# Fitting a minibinder to single-stranded DNA-binding protein

How do you bind a β-sheet surface where exposed aromatic rings and small hydrophobic patches lie among charged side chains? A partner must cover the greasy parts without stranding polar groups away from water. That is the problem posed by our target, single-stranded DNA-binding protein.

Here is the target: MNSVQILGNLARDPEVRFTKTGRAVASFTVAATNTYFDSTTNEQKEQTAFINCVAWGKLGEAAGNLRKGSRCFVEGRLNTRSYETQDGQKRYVTEVVANFVGTSLDTQNTDSFGGGSSNFDNFGSSNDENIPF

And our starting binder, a 67-residue helical miniprotein: DMFEDALDYAKKMMEENGLTLDQAEDKVDTMLEDEEKGYYSEKEPNPFFMMVMLQAIDYLKEEEANQ

Predicted starting complex, target first:
């Protein structure tokens, strides 16, 4: 079985490219932070992993709409390759090939709160119990 | 630093094959298409690295244009 699930925030804006046949490929990096207790110092500490991801096709196009700091979930598989440096040293590169990319519902409700939103009282339906009028 | 590795890889690829920057971009695009089709070598980098190579090639094109 080769399956991974990553929850974090984008470290930077995604890169999106279309190949010559018109297929999209997106690359992005997820910053996933864990907290743990260090019994030596008796303190809570944080450690962040930076997970390189790719998404193909329509998923790749959709992932390209994310931005630096976007909260996201990625489910996919690991792909590891190697390349040779100029010195002749071998280095390994690991990526997640995404099957699913999701975003937090709270990011859908961005407070770009201008007077330019619809005349409808959609803001009143966003769990507001005492809407005046 | 993956960008520096990708930059070096792209420069080496260009030198070994006698490629211009446009031809190098074309070669990396072909490598990406081959990955999607399943035609790849375990000795080649993965698609994430190839995307960084394209960024490195874009950087080199921008440097050349600013000369």
């Amino acid at each position: 079985m080769n399956s991974v699930q990553i929850l974090g925030n984008l470290a930077r804006d995604p890169e999106v490219r279309f190949t010559k046949t018109g297929r999209a490929v997106a690359s992005f990096t997820v910053a996933a932070t864990n907290t743990y207790f260090d019994s030596t110092t008796n303190e809570q500490k944080e450690q962040t992993a930076f997970i390189n991801c790719v998404a193909w096709g329509k998923l790749g196009e959709a992932a390209g709409n994310l931005r630096k700091g976007s909260r996201c979930f990625v489910e996919g598989r690991l792909n590891t390759r190697s390349y040779e440096t100029q010195d002749g040293q071998k280095r390994y590169v690991t990526e997640v090939v995404a099957n699913f990319v999701g975003t937090s519902l709270d990011t859908q409700n961005t407070d770009s709160f201008g007077g330019g939103s619809s005349n409808f009282d959609n803001f009143g339906s966003s769990n507001d119990e005492n809407i005046p009028f | 630093d993956m960008f520096e590795d990708a930059l070096d890889y792209a420069k080496k690829m260009m030198e070994e094959n006698g490629l211009t920057l446009d031809q190098a971009e074309d070669k990396v695009d072909t490598m990406l298409e081959d990955e999607e089709k399943g035609y790849y070598s375990e000795k080649e980098p993965n698609p994430f690295f190839m995307m960084v190579m394209l960024q490195a090639i874009d950087y080199l094109k921008e440097e050349e244009a600013n000369q």

All structures and binding effects here are computed predictions that await experimental testing.

In the starting model, binder helix 1 lies against target Y83, and helix 2 reaches target T19 and W56. A loop passes target R81, and helix 3 crosses the sheet. Every mutation is in the binder, and we compare each mutant with the working design, the best so far.

## D8→T/D29→E/L32→T

This mutant ranks far lower. In helix 2, L32 rests against target W56, which the smaller threonine only grazes. T8 loses the contact with target Q86, and E29 adds little. Reduced cover of the tryptophan may matter, but we cannot separate the three mutations.

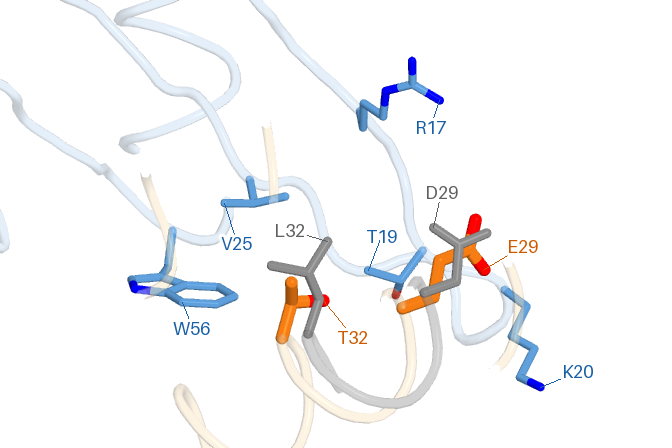
L32→T and D29→E near target T19, K20 and W56, with old side chains gray, new ones orange and target residues blue. In every panel, a dashed line is a polar contact in that particular model; the text counts only contacts that most of the models share.

## K12→N

The ranking is essentially unchanged. K12 in helix 1 only brushes target T85, and asparagine makes no lasting contact, so there seems little to lose. We keep the lysine.

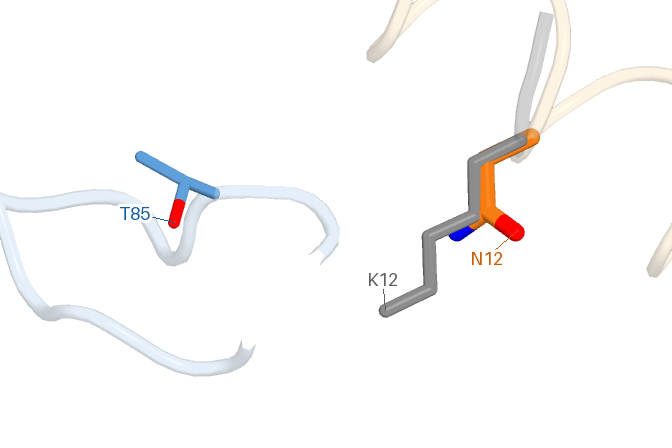
K12→N beside target T85.

## D5→I

Predicted binding is weaker. In helix 1, D5 hydrogen-bonds to target Y83 and forms a salt bridge with target R91. Isoleucine still touches the ring but cannot make those polar interactions, which probably explains the cost. Binder N46 also loses its hydrogen bond to the target backbone at V93.

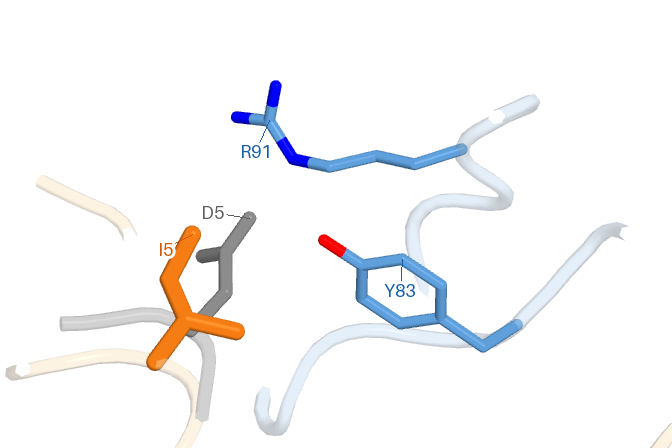
D5→I with target Y83 and R91.

## E35→K/P45→D/F48→Y

The calculation strongly disfavors this mutant. Originally, E35 pairs with target R81, the P45 backbone bonds to that same arginine, and F48 lies on the sheet around target V54. Reversing a charge or burying a hydroxyl could be costly, but the mutant cannot be placed reliably, so its contacts are unknown.

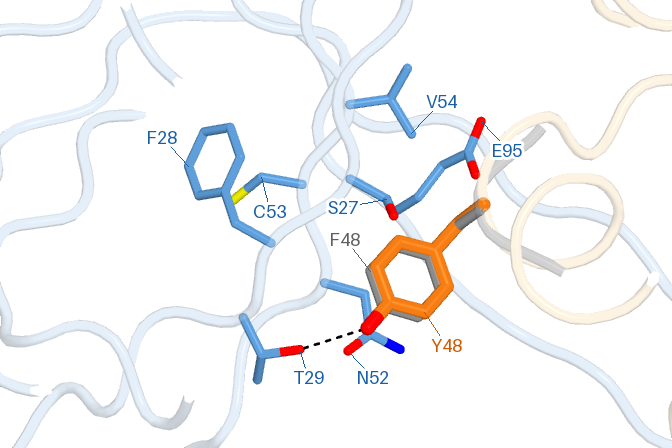
F48→Y among target S27, F28, N52, V54 and E95.

## E25→D/E33→D/L54→M

This combination ranks about level. In helix 2, D33 trades hydrogen bonds to the backbone of target K20 and T21 for bonds to target T19 and T21, plausibly an even exchange. Binder positions 25 and 54 both draw back from target R17. We carry none of these forward.

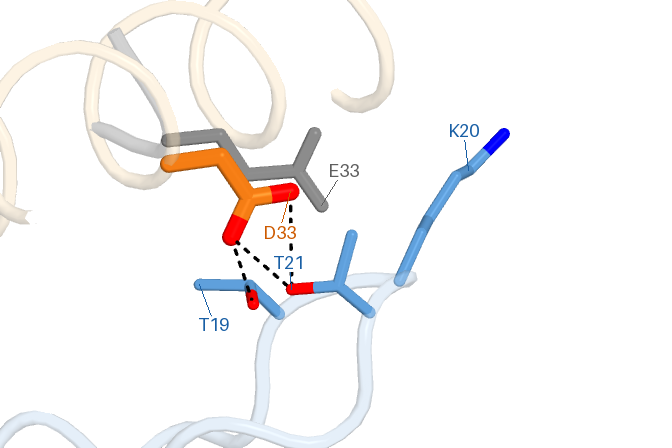
E33→D beside target T19, K20 and T21.

## E36→N/E42→R/E44→L

Predicted binding hardly moves, and the working design stays. N36 replaces the salt bridge to target R23 with a hydrogen bond and still lies against target W56, suggesting that a neutral polar group can serve here. In the loop, R42 remains peripheral, while L44 gives up a backbone hydrogen bond to target R81.

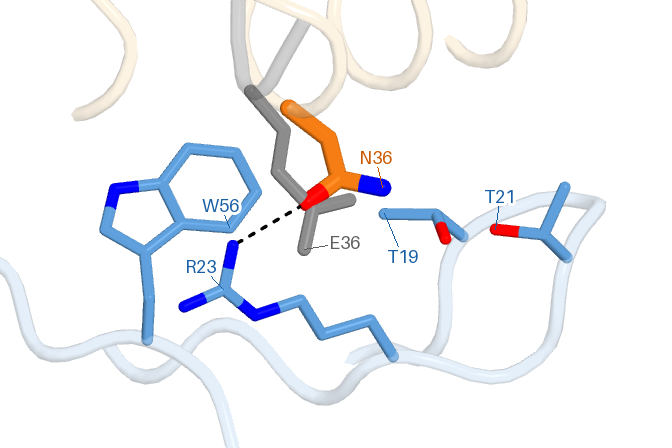
E36→N with target R23 and W56.

## P45→A

This single mutation ranks far worse. The backbone hydrogen bonds from binder positions 45 and 44 to target R81 disappear, and alanine scarcely reaches that residue. Proline restricts backbone rotation, so it probably holds the loop in a shape that suits the target.

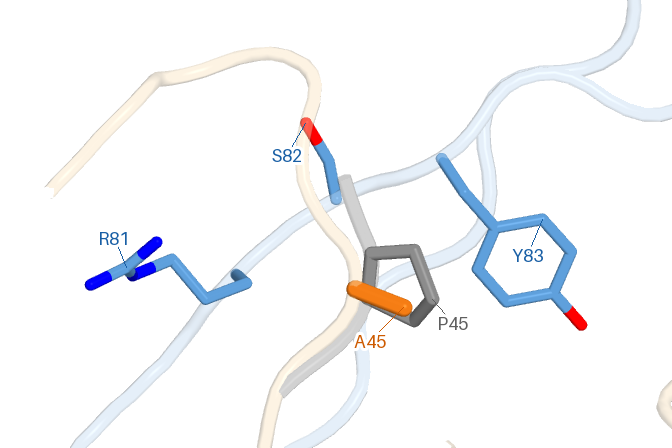
P45→A near target R81, S82 and Y83.

## P45→M/N46→W/F48→T

Predicted binding is much weaker. M45 retains the backbone bond to target R81, but W46 loses the asparagine's hydrogen bonds to the target backbone at N79 and V93. T48 replaces broad aromatic contact with hydrogen bonds to target S27 and E95. Farther away, binder D5 lets go of its partners. Any of these losses could contribute.

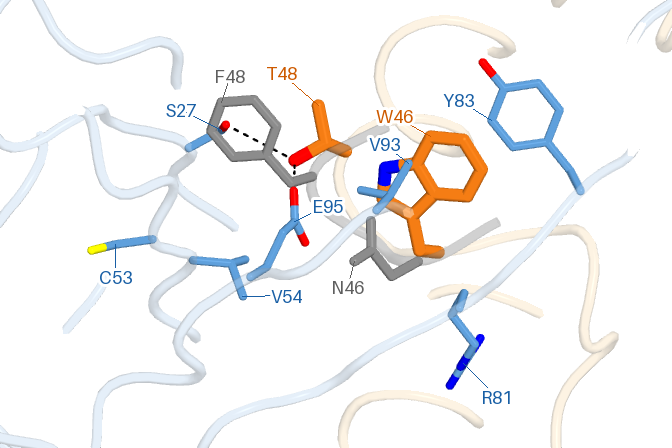
N46→W and F48→T among target S27, R81, V93 and E95.

## M2→V

The mutant ranks lower. M2 in helix 1 only skims target N52 and V93, and valine has no stable contact. Binder F48 also loses touch with target F28, but these small changes do not clearly explain the result.

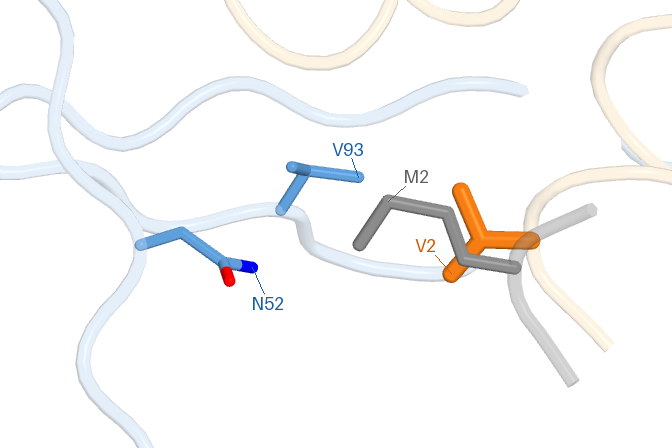
M2→V near target N52 and V93.

## M51→R

This mutation is computed to be highly unfavorable. M51 in helix 3 nestles among target E15, V16, R17, V25 and S27. Arginine yields no dependable model of the complex; perhaps it is too long, or its charge is unwelcome beside target R17.

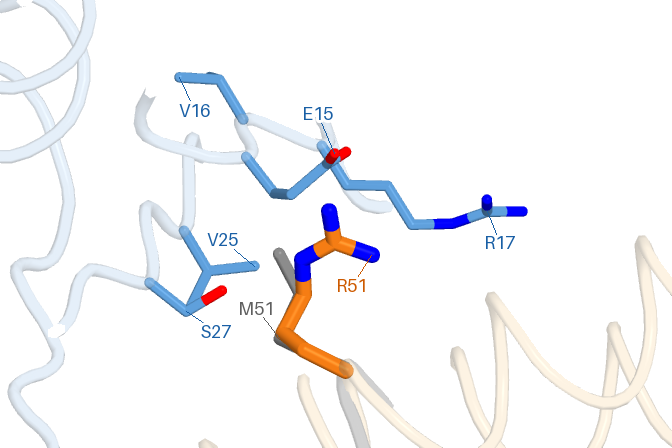
M51→R among target E15, V16, R17, V25 and S27.

## E42→Q/K43→Y/M51→Y

The ranking is again far lower, and the binding arrangement is uncertain. Loop residues E42 and K43 have only marginal contacts to lose, so suspicion falls on position 51, where a rigid ring may not fit the space that flexible methionine fills. This mutant does not isolate that effect.

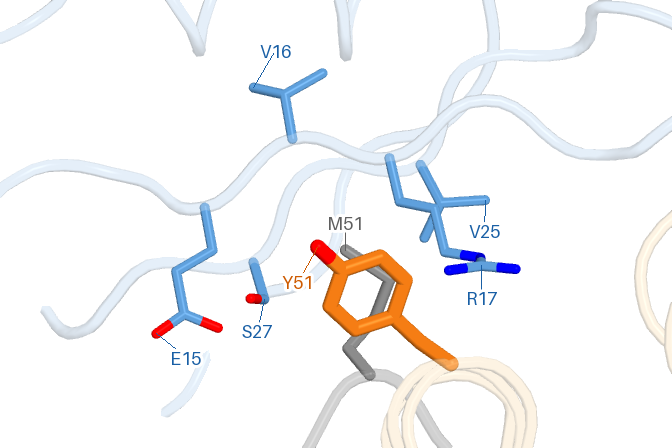
M51→Y with target E15, R17, V25 and S27.

## D5→W/D8→K/P45→Y

This mutant ranks much worse. It removes the carboxylate that engages target Y83 and R91, the aspartate against target Q86, and the loop proline. Earlier single mutants make positions 5 and 45 plausible culprits, though we have no trustworthy structure to inspect.

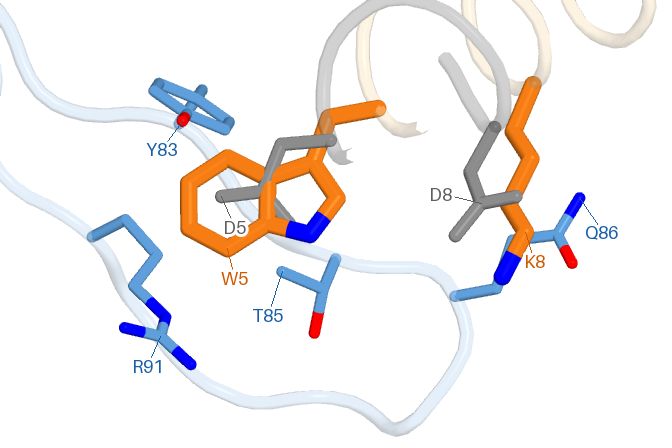
D5→W and D8→K near target Y83, Q86 and R91.

## L32→F/F48→V/L54→M

Predicted binding is far weaker. F32 keeps contact with target W56 and adds target V25, while M54 still meets target R17. V48, however, no longer reaches target S27, F28, N52 or V54, although its backbone bond to target E95 survives. The missing ring is a likely cause, but contacts also shift elsewhere.

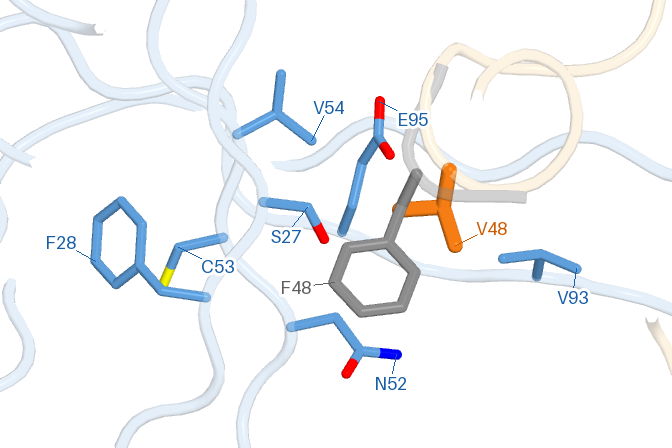
F48→V with target S27, N52, V54, V93 and E95.

## P47→A

The calculation strongly favors this mutation. At the start of helix 3, proline sits against target W56 and E95. Alanine contacts target V54 and W56, and its backbone hydrogen-bonds to target E95. Unlike proline, it has an amide hydrogen to donate, which may explain the gain. Binder E35 also gains a hydrogen bond to target N79, while coming close to the like charge of target E95. A47 enters the working design.

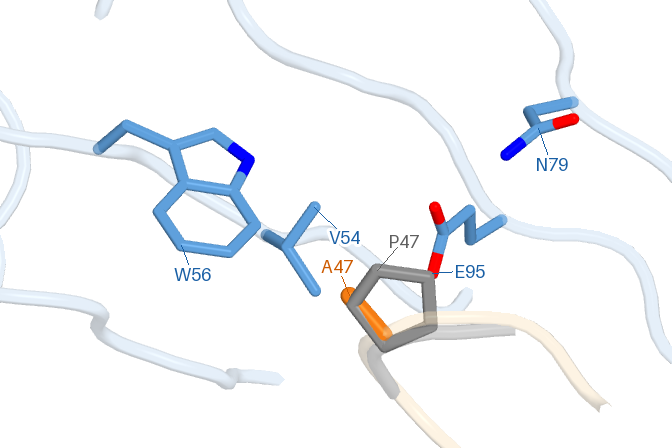
P47→A among target V54, W56, N79 and E95.

## E44→D

Against the new working design, this mutant ranks about the same. Either loop residue bonds to target R81 through its backbone, so side-chain length probably matters little. We retain E44.

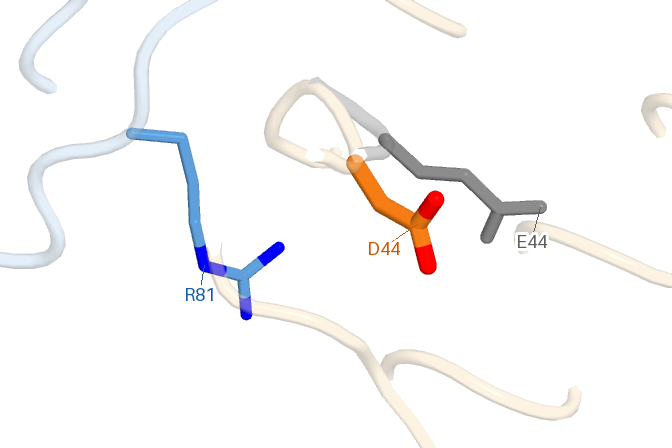
E44→D beside target R81.

## L32→I/E36→R/Y40→I

This set is computed to be unfavorable. I32 preserves contact with target W56, but R36 turns a salt bridge with target R23 into an encounter between positive charges. I40 largely withdraws from target R81, and binder E44 loses its bond there. Repulsion and a looser loop may both contribute.

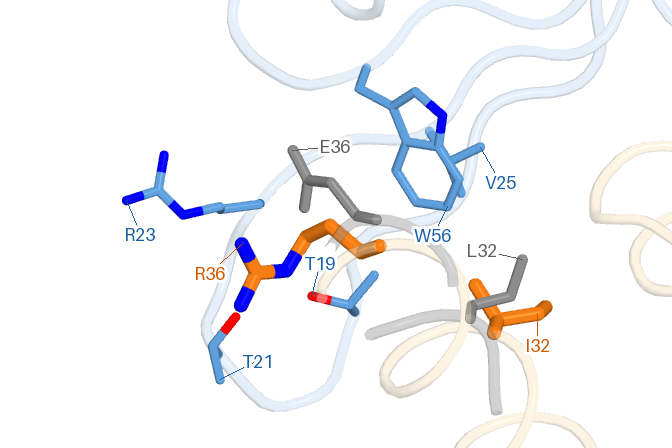
E36→R and L32→I near target R23 and W56.

## E33→Q/E35→A/Q55→M

Predicted binding is stronger. A35 gives up the glutamate's interactions with target N79 and R81, but settles against target W56 and removes a negative charge near target E95. Binder Y40 now hydrogen-bonds to target N79, and the binder's S41 backbone to target R81. Q33 keeps only its contact with target T19, while M55 stays against target E15. Relief of repulsion is a plausible explanation, though no mutation earns the credit alone. All three join the working design.

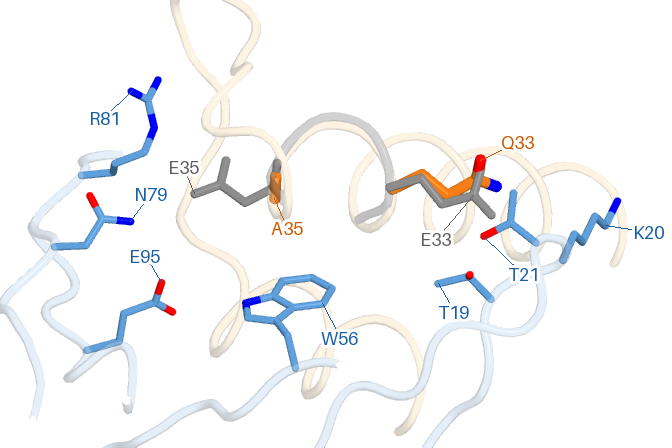
E33→Q and E35→A with target T19, W56, N79, R81 and E95.

## N46→Y

This mutant ranks far lower. Tyrosine still touches target R81 and V93, but loses the asparagine's hydrogen bonds to the target backbone at N79 and V93. Binder Y9 and F49 lose contacts too. As with tryptophan earlier, a bulky ring seems a poor substitute for a small amide in this loop. N46 stays.

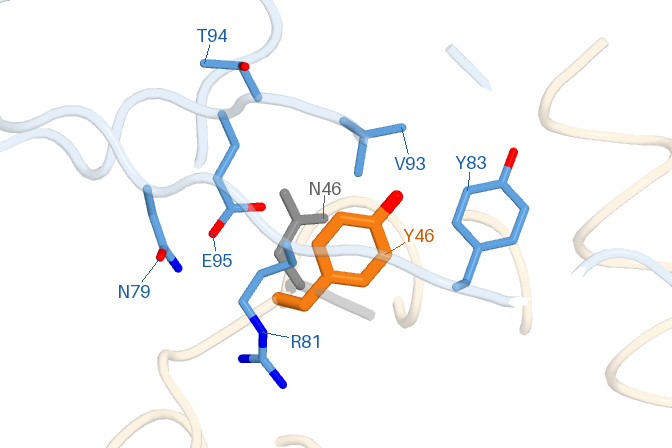
N46→Y among target N79, R81, Y83, V93 and E95.

## E33→Q/E35→A/P47→A/Q55→M

These are the mutations we carry forward. Together they give the best design overall, which ranks far higher than the start and has a confidently predicted interface.

Here is its sequence: DMFEDALDYAKKMMEENGLTLDQAEDKVDTMLQDAEKGYYSEKEPNAFFMMVMLMAIDYLKEEEANQ

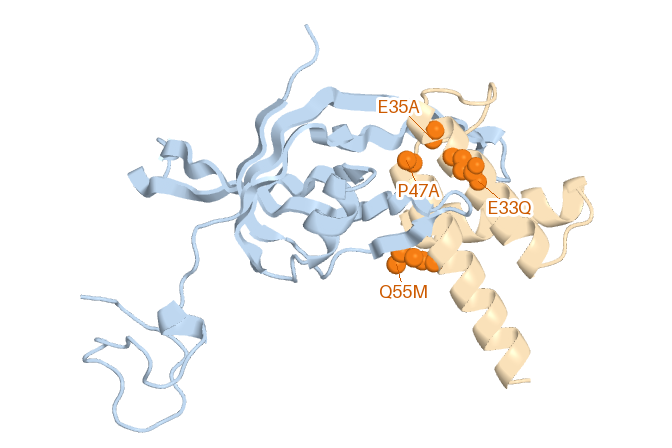
The final complex, with the target pale blue, the binder pale orange and the mutated side chains as orange spheres.

So what does this target want from a binder? On the sheet, the predictions favor phenylalanine at binder position 48, against target S27, N52 and V54, and flexible, uncharged methionine at binder position 51. They favor alanine at 47, small and with a backbone NH available to target E95.

In the binder's loop, they favor proline at 45, probably for shape, and asparagine at 46 to hydrogen-bond with the target backbone. In helix 1, they prefer methionine to valine at 2, and aspartate at 5 for target Y83 and R91. Less certainly, since the evidence comes from combined mutations, they favor nonpolar binder residues at 32 and 35 against target W56, and an acidic or neutral polar residue at 36 facing target R23.

The calculations suggest avoiding bulky rings at 46, small side chains at 48, arginine or tyrosine at 51, and like charges beside target R23 or E95.